# Shaping a minibinder against Pal

The target is Pal, the peptidoglycan-associated lipoprotein of Gammaproteobacteria, which helps tether the outer membrane to the cell wall. Its binding site is a helical surface bordered by loops, and the binder is a helical protein of 93 residues. All structures and outcomes here come from computational prediction of the interface, and none is measured.

Target sequence: MAGMGGSMVSADRIVYFDFDSADIRPESQTIIESNAGYLRGNPRIITQLEGHTDERGSREYNIALGERRANAVRQVMSAMGVSSQQIRVVSYGEERPAASGRDEQSHALNRRVEIVY

Starting binder sequence: SAAERARAFMYELLHAIQRLQDEIDRLYFNNGTDAQLDAVEDQLDALFDKIRDNPGRFASPAVQQNVHATLQEAKDDFLDVRAELRRRARAAQ

Folding the sequences together gives this model.
Amino acid sequence: MAGMGGSMVSADRIVYFDFDSADIRPESQTIIESNAGYLRGNPRIITQLEGHTDERGSREYNIALGERRANAVRQVMSAMGVSSQQIRVVSYGEERPAASGRDEQSHALNRRVEIVY
Amino acid sequence: SAAERARAFMYELLHAIQRLQDEIDRLYFNNGTDAQLDAVEDQLDALFDKIRDNPGRFASPAVQQNVHATLQEAKDDFLDVRAELRRRARAAQ
């Protein structure tokens, strides 16, 4: 068993972010819109948006940044008409890395929101 | 197309709101100045005006309302942060 504590979510349910940013990248818009369409077509389905950061910065700052990232995804879904009752937001900050290294490749994999069902 | 222009407008507004929310967080953690807070408030006010003044640029009244609600969340967060930063400044006197 891998025990990495990383993401087991497919790529079509992961939204990546730049350093210290919660801006939705253009390539992520399609991912969010597709999941929003799924949720609108399935009103009883609930998603949990799990926000994550790399380890640079304080733990408190990274909890807030993870929440900002998850809420950025939620805001797109809500604008597209997904009910607030179908969306939960959680931030793990830096505590649940997808990759354990300290190089930029690992950081980029950790700066993410996972769309979990 | 009209649908494509409306989608682009929605993202433009959400992006601007999200950037202001990022800045509000940064000011909270870095003890932002009154000038920085005033600049954020001006930008929030400008976005409220832009939403109000451009109803035809949204895909529907529901989308306009949802974007407005998102901006209101940012404004509420801003007011809380400003109150906290002013409290910190008074405590440091």
């Amino acid at each position: 068993m891998a025990g990495m504590g990383g993401s087991m979510v497919s790529a079509d349910r992961i939204v990546y972010f730049d350093f210290d940013s919660a801006d939705i990248r253009p390539e992520s818009q399609t991912i969010i819109e597709s999941n929003a369409g799924y949720l609108r077509g399935n009103p009883r389905i609930i998603t949990q948006l799990e926000g994550h950061t790399d380890e640079r910065g304080s733990r408190e700052y990274n909890i807030a940044l993870g929440e900002r990232r998850a809420n950025a995804v939620r805001q797109v879904m809500s604008a597209m008409g997904v009910s607030s009752q179908q969306i939960r937001v959680v931030s793990y900050g830096e505590e649940r890395p997808a990759a354990s290294g300290r190089d930029e490749q690992s950081h980029a994999l950790n700066r993410r929101v996972e769309i979990v069902y | 197309s009209a649908a494509e222009r409306a989608r682009a407008f929605m993202y433009e507004l959400l992006h601007a709101i999200q950037r202001l929310q990022d800045e509000i967080d940064r000011l909270y953690f870095n003890n932002g100045t009154d000038a920085q807070l005033d600049a954020v408030e001006d930008q929030l006010d400008a976005l409220f005006d832009k939403i109000r003044d451009n109803p035809g640029r949204f895909a529907s009244p529901a989308v306009q309302q949802n974007v407005h609600a998102t901006l209101q969340e940012a404004k509420d967060d801003f007011l809380d942060v400003r109150a906290e930063l002013r409290r910190r400044a008074r405590a440091a006197q």

The site combines nonpolar residues, Pal V76 and A79, with polar and charged ones, including Q29, E33, R74 and Q75. The binder meets them with its first and third helices. Each variant is made from the running best, initially the starting design, and replaces it only if predicted to bind better.

## The surface around Pal Q75, V76 and A79

The first mutation, L14Y, replaces a leucine on the binder's first helix that rests against Pal Q75, V76 and A79. If we introduce it, what we see is far looser predicted binding. The variant has no reliable placement on Pal, so its contacts cannot be read. The tyrosine ring may be too bulky for the space leucine occupies.

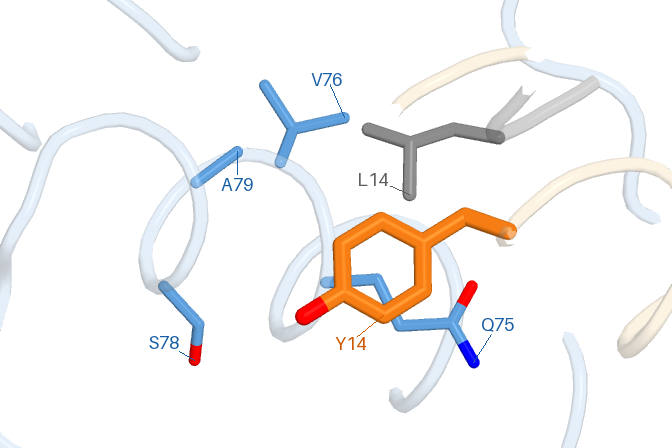
L14Y beside Pal Q75, V76, S78 and A79, with the old side chain in gray, the new one in orange and the target's residues in blue. The close-ups each come from a single predicted structure, whose polar contacts are dashed; a bond that most other predictions lack is treated as absent in the text.

L14R exchanges the same leucine for a long, positively charged side chain. Scoring against the target places it far below the running best, again without a dependable bound structure. Burying a charge against Pal V76 and A79 would probably cost hydration that these nonpolar residues cannot replace.

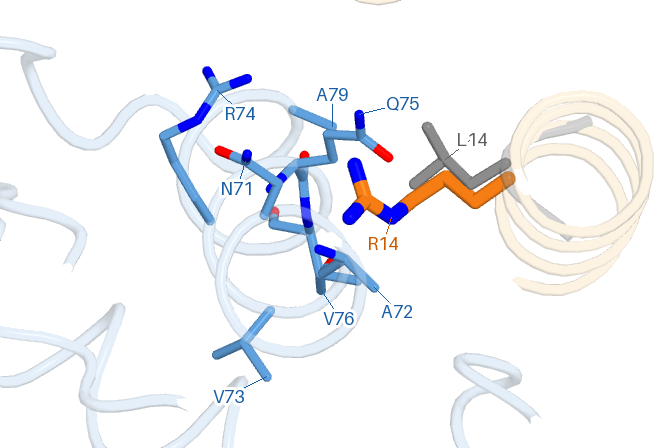
L14R laid onto the earlier design's pose, with Pal residues including Q75, V76 and A79.

One helical turn away, M10Y puts an aromatic ring in place of a methionine that touches Pal A79. Following this mutation, the binder is expected to hold the target much less tightly. No convincing complex emerges. Methionine can bend to fit a surface, and a rigid ring may be unable to do so here.

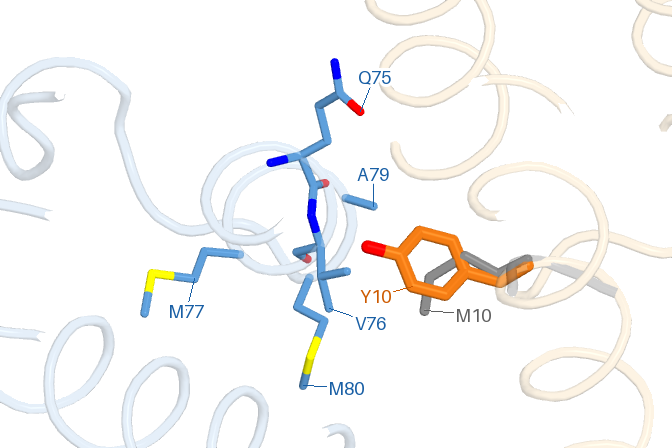
M10Y laid onto the earlier design's pose, near Pal V76, A79 and M80.

Farther along the helix, Q21M replaces a glutamine that hydrogen-bonds to Pal Q75. Relative to the running best, it makes little difference to the predicted association and is not kept. Methionine only grazes Q75, which suggests that the hydrogen bond adds little net benefit, as is common when water can supply a similar bond.

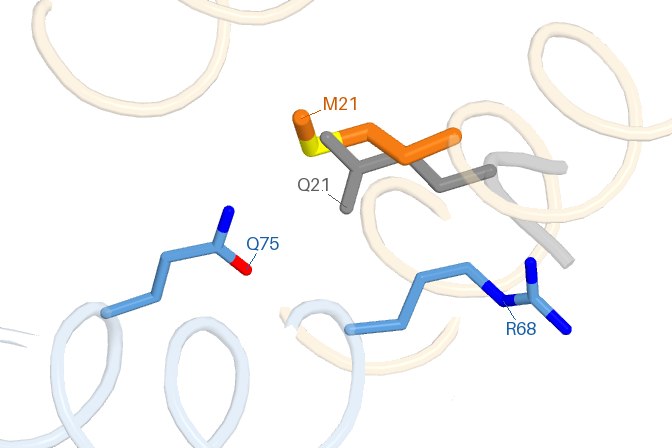
Q21M with Pal R68 and Q75.

M10K trades the methionine lying against Pal A79 for lysine, which is similarly flexible but charged. Grafting it onto the running best greatly loosens the modelled grip. The binder cannot be placed with confidence. Taken with the tyrosine variant, this suggests that position 10 needs nonpolar character as well as a suitable shape.

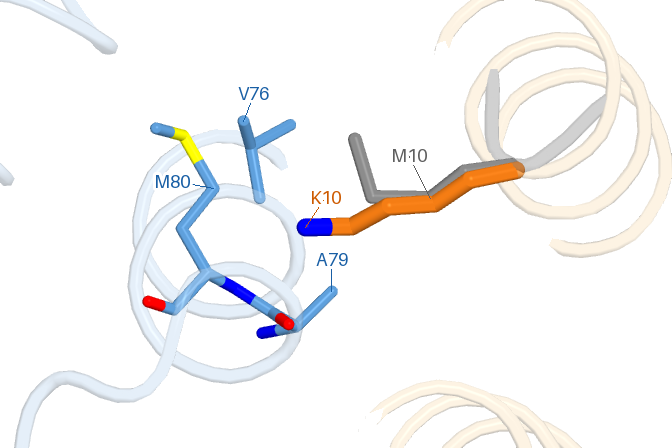
M10K laid onto the earlier design's pose, near Pal V76, A79 and M80.

## Pal Q29, E33 and the neighboring surface

Y11S shortens a binder tyrosine that lies against Pal Q29 and V76 and hydrogen-bonds to E33. When we introduce it, we see looser predicted binding. Serine merely brushes Q29. It still has a hydroxyl group, but apparently lacks both the reach to deliver it to E33 and the surface to cover V76.

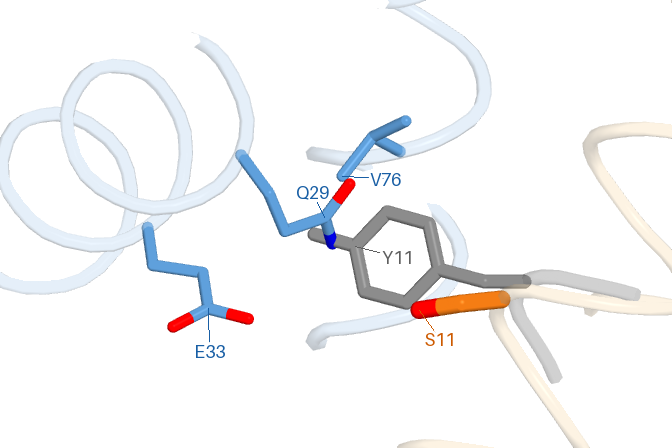
Y11S with Pal Q29, E33 and V76.

R7H+E73Y alters salt bridges on both binding helices: binder R7, on the first, pairs with Pal E33, while binder E73, on the third, pairs with Pal R74. The computed ranking puts this variant below the running best.

H7 touches and hydrogen-bonds to Pal E33, but Y73 finds no lasting partner. Elsewhere, binder H15 gains a hydrogen bond to the backbone of Pal I24, and binder D25 gains a salt bridge to Pal R68. Losing the original charge pairs may outweigh these gains, although this variant cannot separate the two mutations.

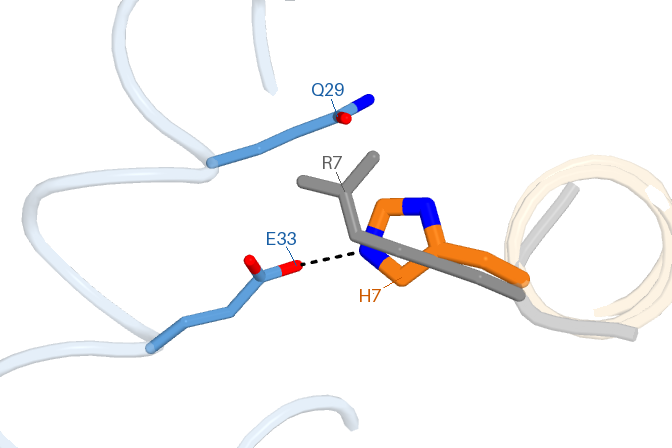
The R7H mutation of R7H+E73Y, with Pal Q29 and E33.

R7D reverses the charge of the arginine paired with Pal E33. After this change, the binder is predicted to bind about as tightly as the running best, which stays in place. D7 sits near the like charge of E33, but binder R19 now touches Pal D23 and binder R26 forms a salt bridge with Pal D20. These contacts may compensate, or the original salt bridge may simply matter little.

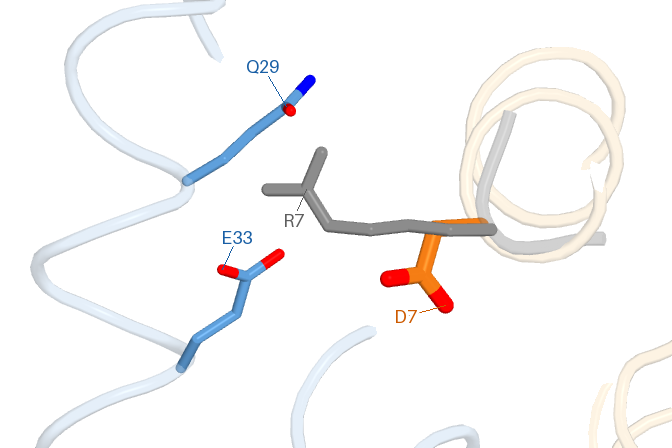
R7D with Pal Q29 and E33.

M10Y+Y11L changes both the methionine on Pal A79 and the tyrosine that meets Pal Q29, E33 and V76. Adding the pair to the running best sharply loosens its predicted grip, and no trustworthy arrangement on Pal is found. M10Y alone does likewise, so leucine at position 11 offers no rescue, though its own effect is unknown.

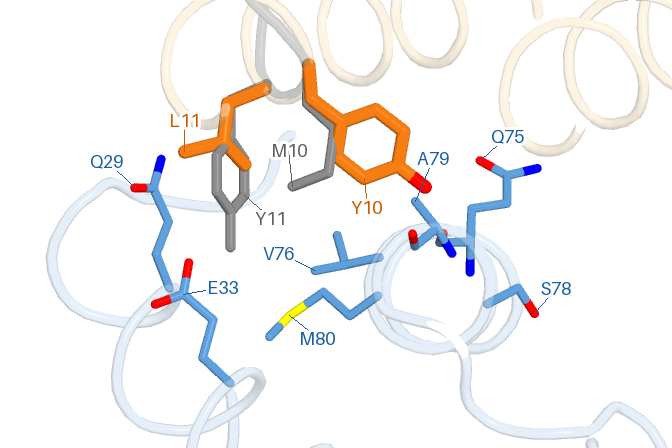
M10Y+Y11L laid onto the earlier design's pose, with Pal residues including Q29, E33, V76 and A79.

L14A trims the leucine against Pal Q75, V76 and A79 to a methyl group. If we make this mutation, we see much looser computed binding. Alanine keeps no steady contact, and binder N66 on the third helix loses its packing against Pal A79. Salt bridges appear from binder D25 to Pal R68 and from binder R26 to Pal D20, but they seem unable to make up for the missing nonpolar contact.

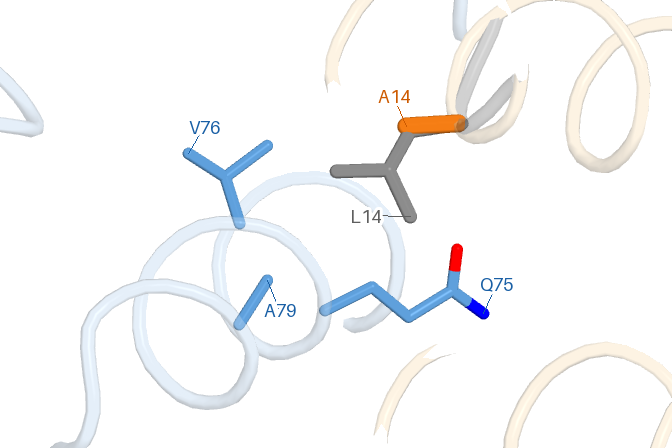
L14A with Pal Q75, V76 and A79.

## Between the Pal D23 loop and the adjacent helix

H15R replaces a first-helix histidine that only skims Pal D23 and I24. Scoring against the target places it above the running best. R15 forms a salt bridge with D23, probably because arginine has a longer reach and a more dependable positive charge than histidine. H15R is carried forward.

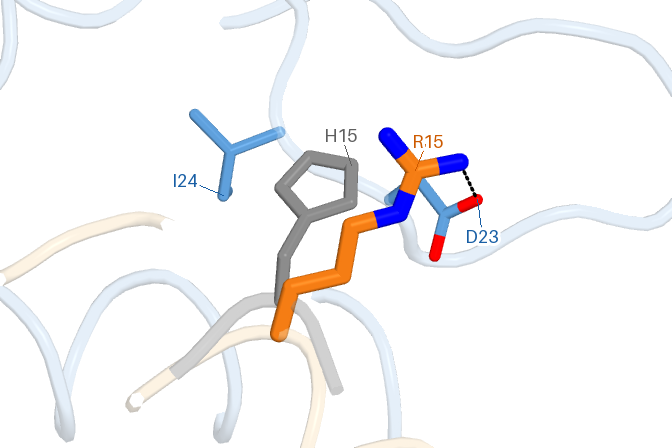
H15R with Pal D23 and I24.

L14A is now made in the design carrying R15, where the leucine contacts Pal V76 and A79. Following the mutation, this binder is expected to bind far less tightly, and it has no credible docked arrangement. With alanine, tyrosine and arginine all faring poorly, position 14 appears to need a nonpolar side chain of about leucine's size.

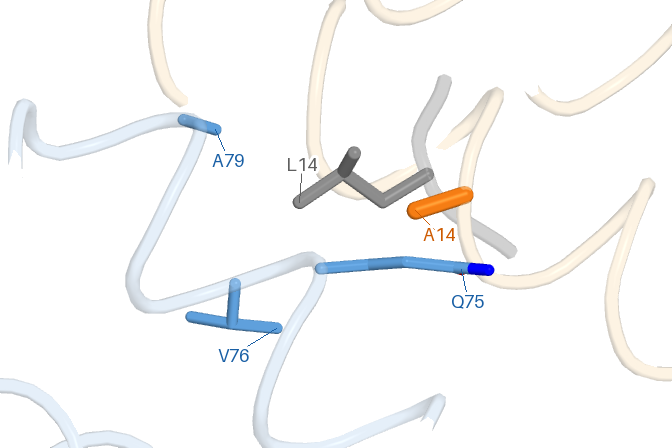
L14A in the design carrying R15, with Pal Q75, V76 and A79.

Q18N shortens a first-helix glutamine that rests on Pal A72 and hydrogen-bonds to both the A72 backbone and Q75. Relative to the running best, the predicted association is essentially unaltered, and glutamine stays. Asparagine instead touches Pal A22 in the loop and bonds to its backbone, in what looks like an even trade.

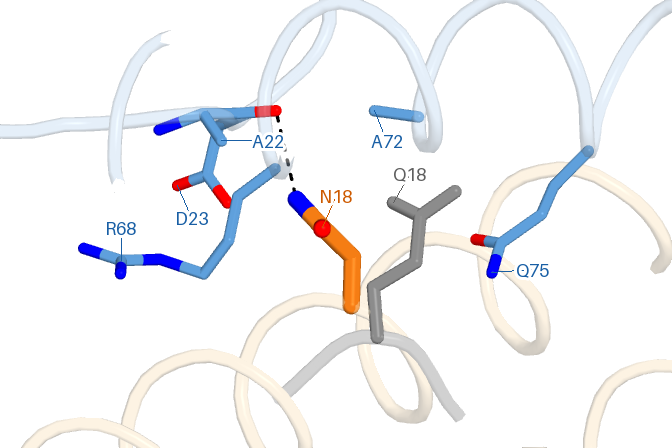
Q18N with Pal A22, D23, R68, A72 and Q75.

Q18T replaces that same glutamine, with its links to Pal A72 and Q75, by a short, branched residue. Grafting it onto the running best improves the modelled grip. Threonine nestles against Pal A22 without the old hydrogen bonds. The contacts alone do not explain the gain, though a compact side chain may fit more easily and give up less freedom on binding. Q18T joins H15R in the running best.

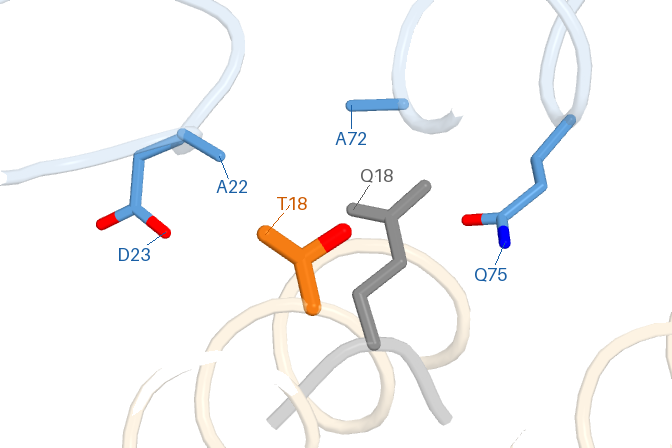
Q18T with Pal A22, D23, A72 and Q75.

T18V swaps a hydroxyl for a methyl group on the threonine beside Pal A22. When we introduce it, predicted binding holds steady, so T18 stays. Valine contacts both A22 and A72 of Pal. Since valine matches threonine while asparagine only matches glutamine, branching close to the backbone seems to matter more here than polarity or shortening alone.

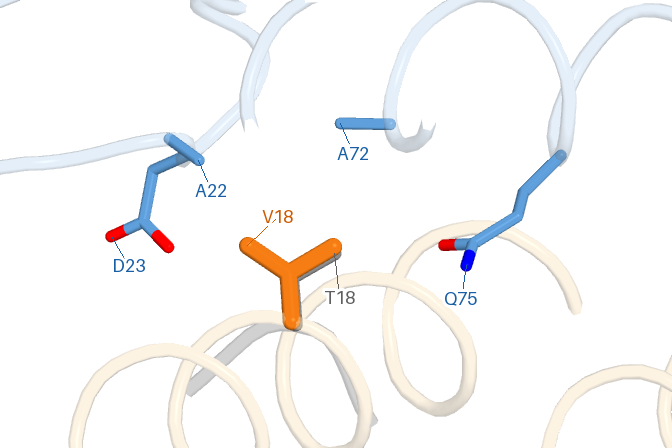
T18V with Pal A22, D23, A72 and Q75.

## The surface around Pal L65 and R68

R15L+D22L replaces two charged residues on the first helix. In the running best, binder R15 now makes only glancing contact with Pal D23. Binder D22 hydrogen-bonds to the backbone of Pal A22 and lies against Pal R68 in a salt bridge, but also sits near the like charge of Pal D23. The computed ranking puts the pair above the running best, and both mutations are carried forward alongside T18.

L15 rests against Pal D23, and L22 against Pal S21 and L65. Binder T18 gains a hydrogen bond to Pal Q75, while binder R26 gains hydrogen bonds to Pal Y61 and the D20 backbone. Better packing and relief of charge repulsion plausibly outweigh the lost salt bridge, but neither leucine can be credited alone.

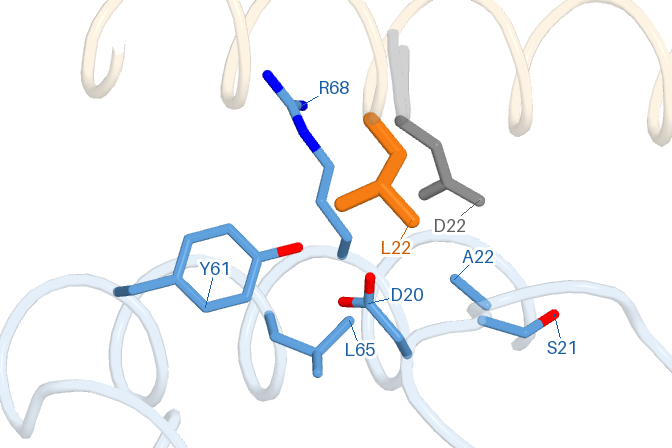
The D22L mutation of R15L+D22L, with Pal D20, S21, A22, Y61, L65 and R68.

D25P puts proline in place of a first-helix aspartate that leans on Pal R68 and forms a salt bridge with it. Relative to the running best, it greatly weakens the predicted association.

Proline makes no sustained contact with the target. Although binder L22 picks up contact with Pal R68, binder T18 loses its hydrogen bond to Pal Q75, F29 its packing against Pal A64, and D77 its salt bridge to Pal R68. Proline lacks the backbone hydrogen that helices use for bonding, so these scattered losses may reflect a distorted helix as well as a missing charge.

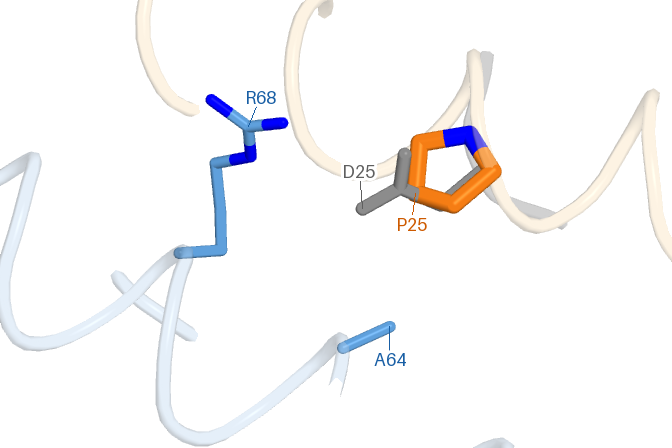
D25P with Pal A64 and R68.

## The whole interface

The best design overall carries H15L+Q18T+D22L relative to the start. It is predicted to bind far better than the starting design, and its interface is modelled with confidence.

Final binder sequence: SAAERARAFMYELLLAITRLQLEIDRLYFNNGTDAQLDAVEDQLDALFDKIRDNPGRFASPAVQQNVHATLQEAKDDFLDVRAELRRRARAAQ

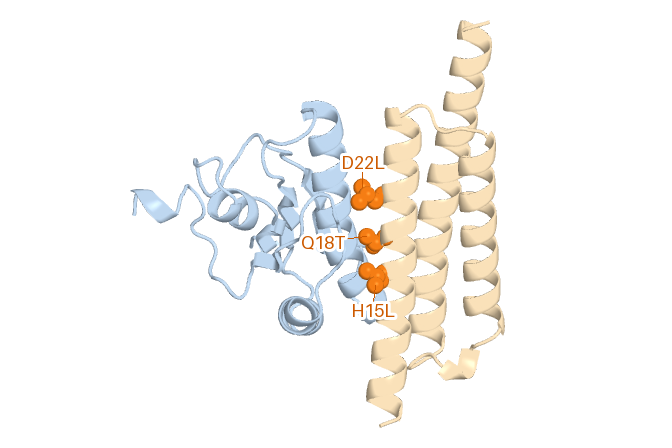
The whole final complex, with Pal in pale blue, the binder in pale orange and the side chains that differ from the start as orange spheres.

The predictions favor a binder whose first helix covers Pal V76 and A79 with well-fitted nonpolar side chains: methionine at position 10 and leucine at 14. Beside them, tyrosine at 11 supplies both packing and a hydrogen bond to Pal E33. Toward the target's loop, they favor a small, branched residue at 18, either threonine or valine, and leucines at 15 and 22 taken together.

Polar contacts surround this packing in the final model. Binder R19 and R26 pair with Pal D23 and D20, binder D25 and D77 with Pal R68, and binder E73 with Pal R74, though the worth of each salt bridge is not isolated. Binder positions 7 and 21 appear more forgiving, tolerating aspartate and methionine respectively.

The changes to avoid, according to the predictions, are tyrosine or a positive charge at 10 or 14, a very small side chain at 11 or 14, the combination R7H+E73Y, and proline at 25 within the binding helix.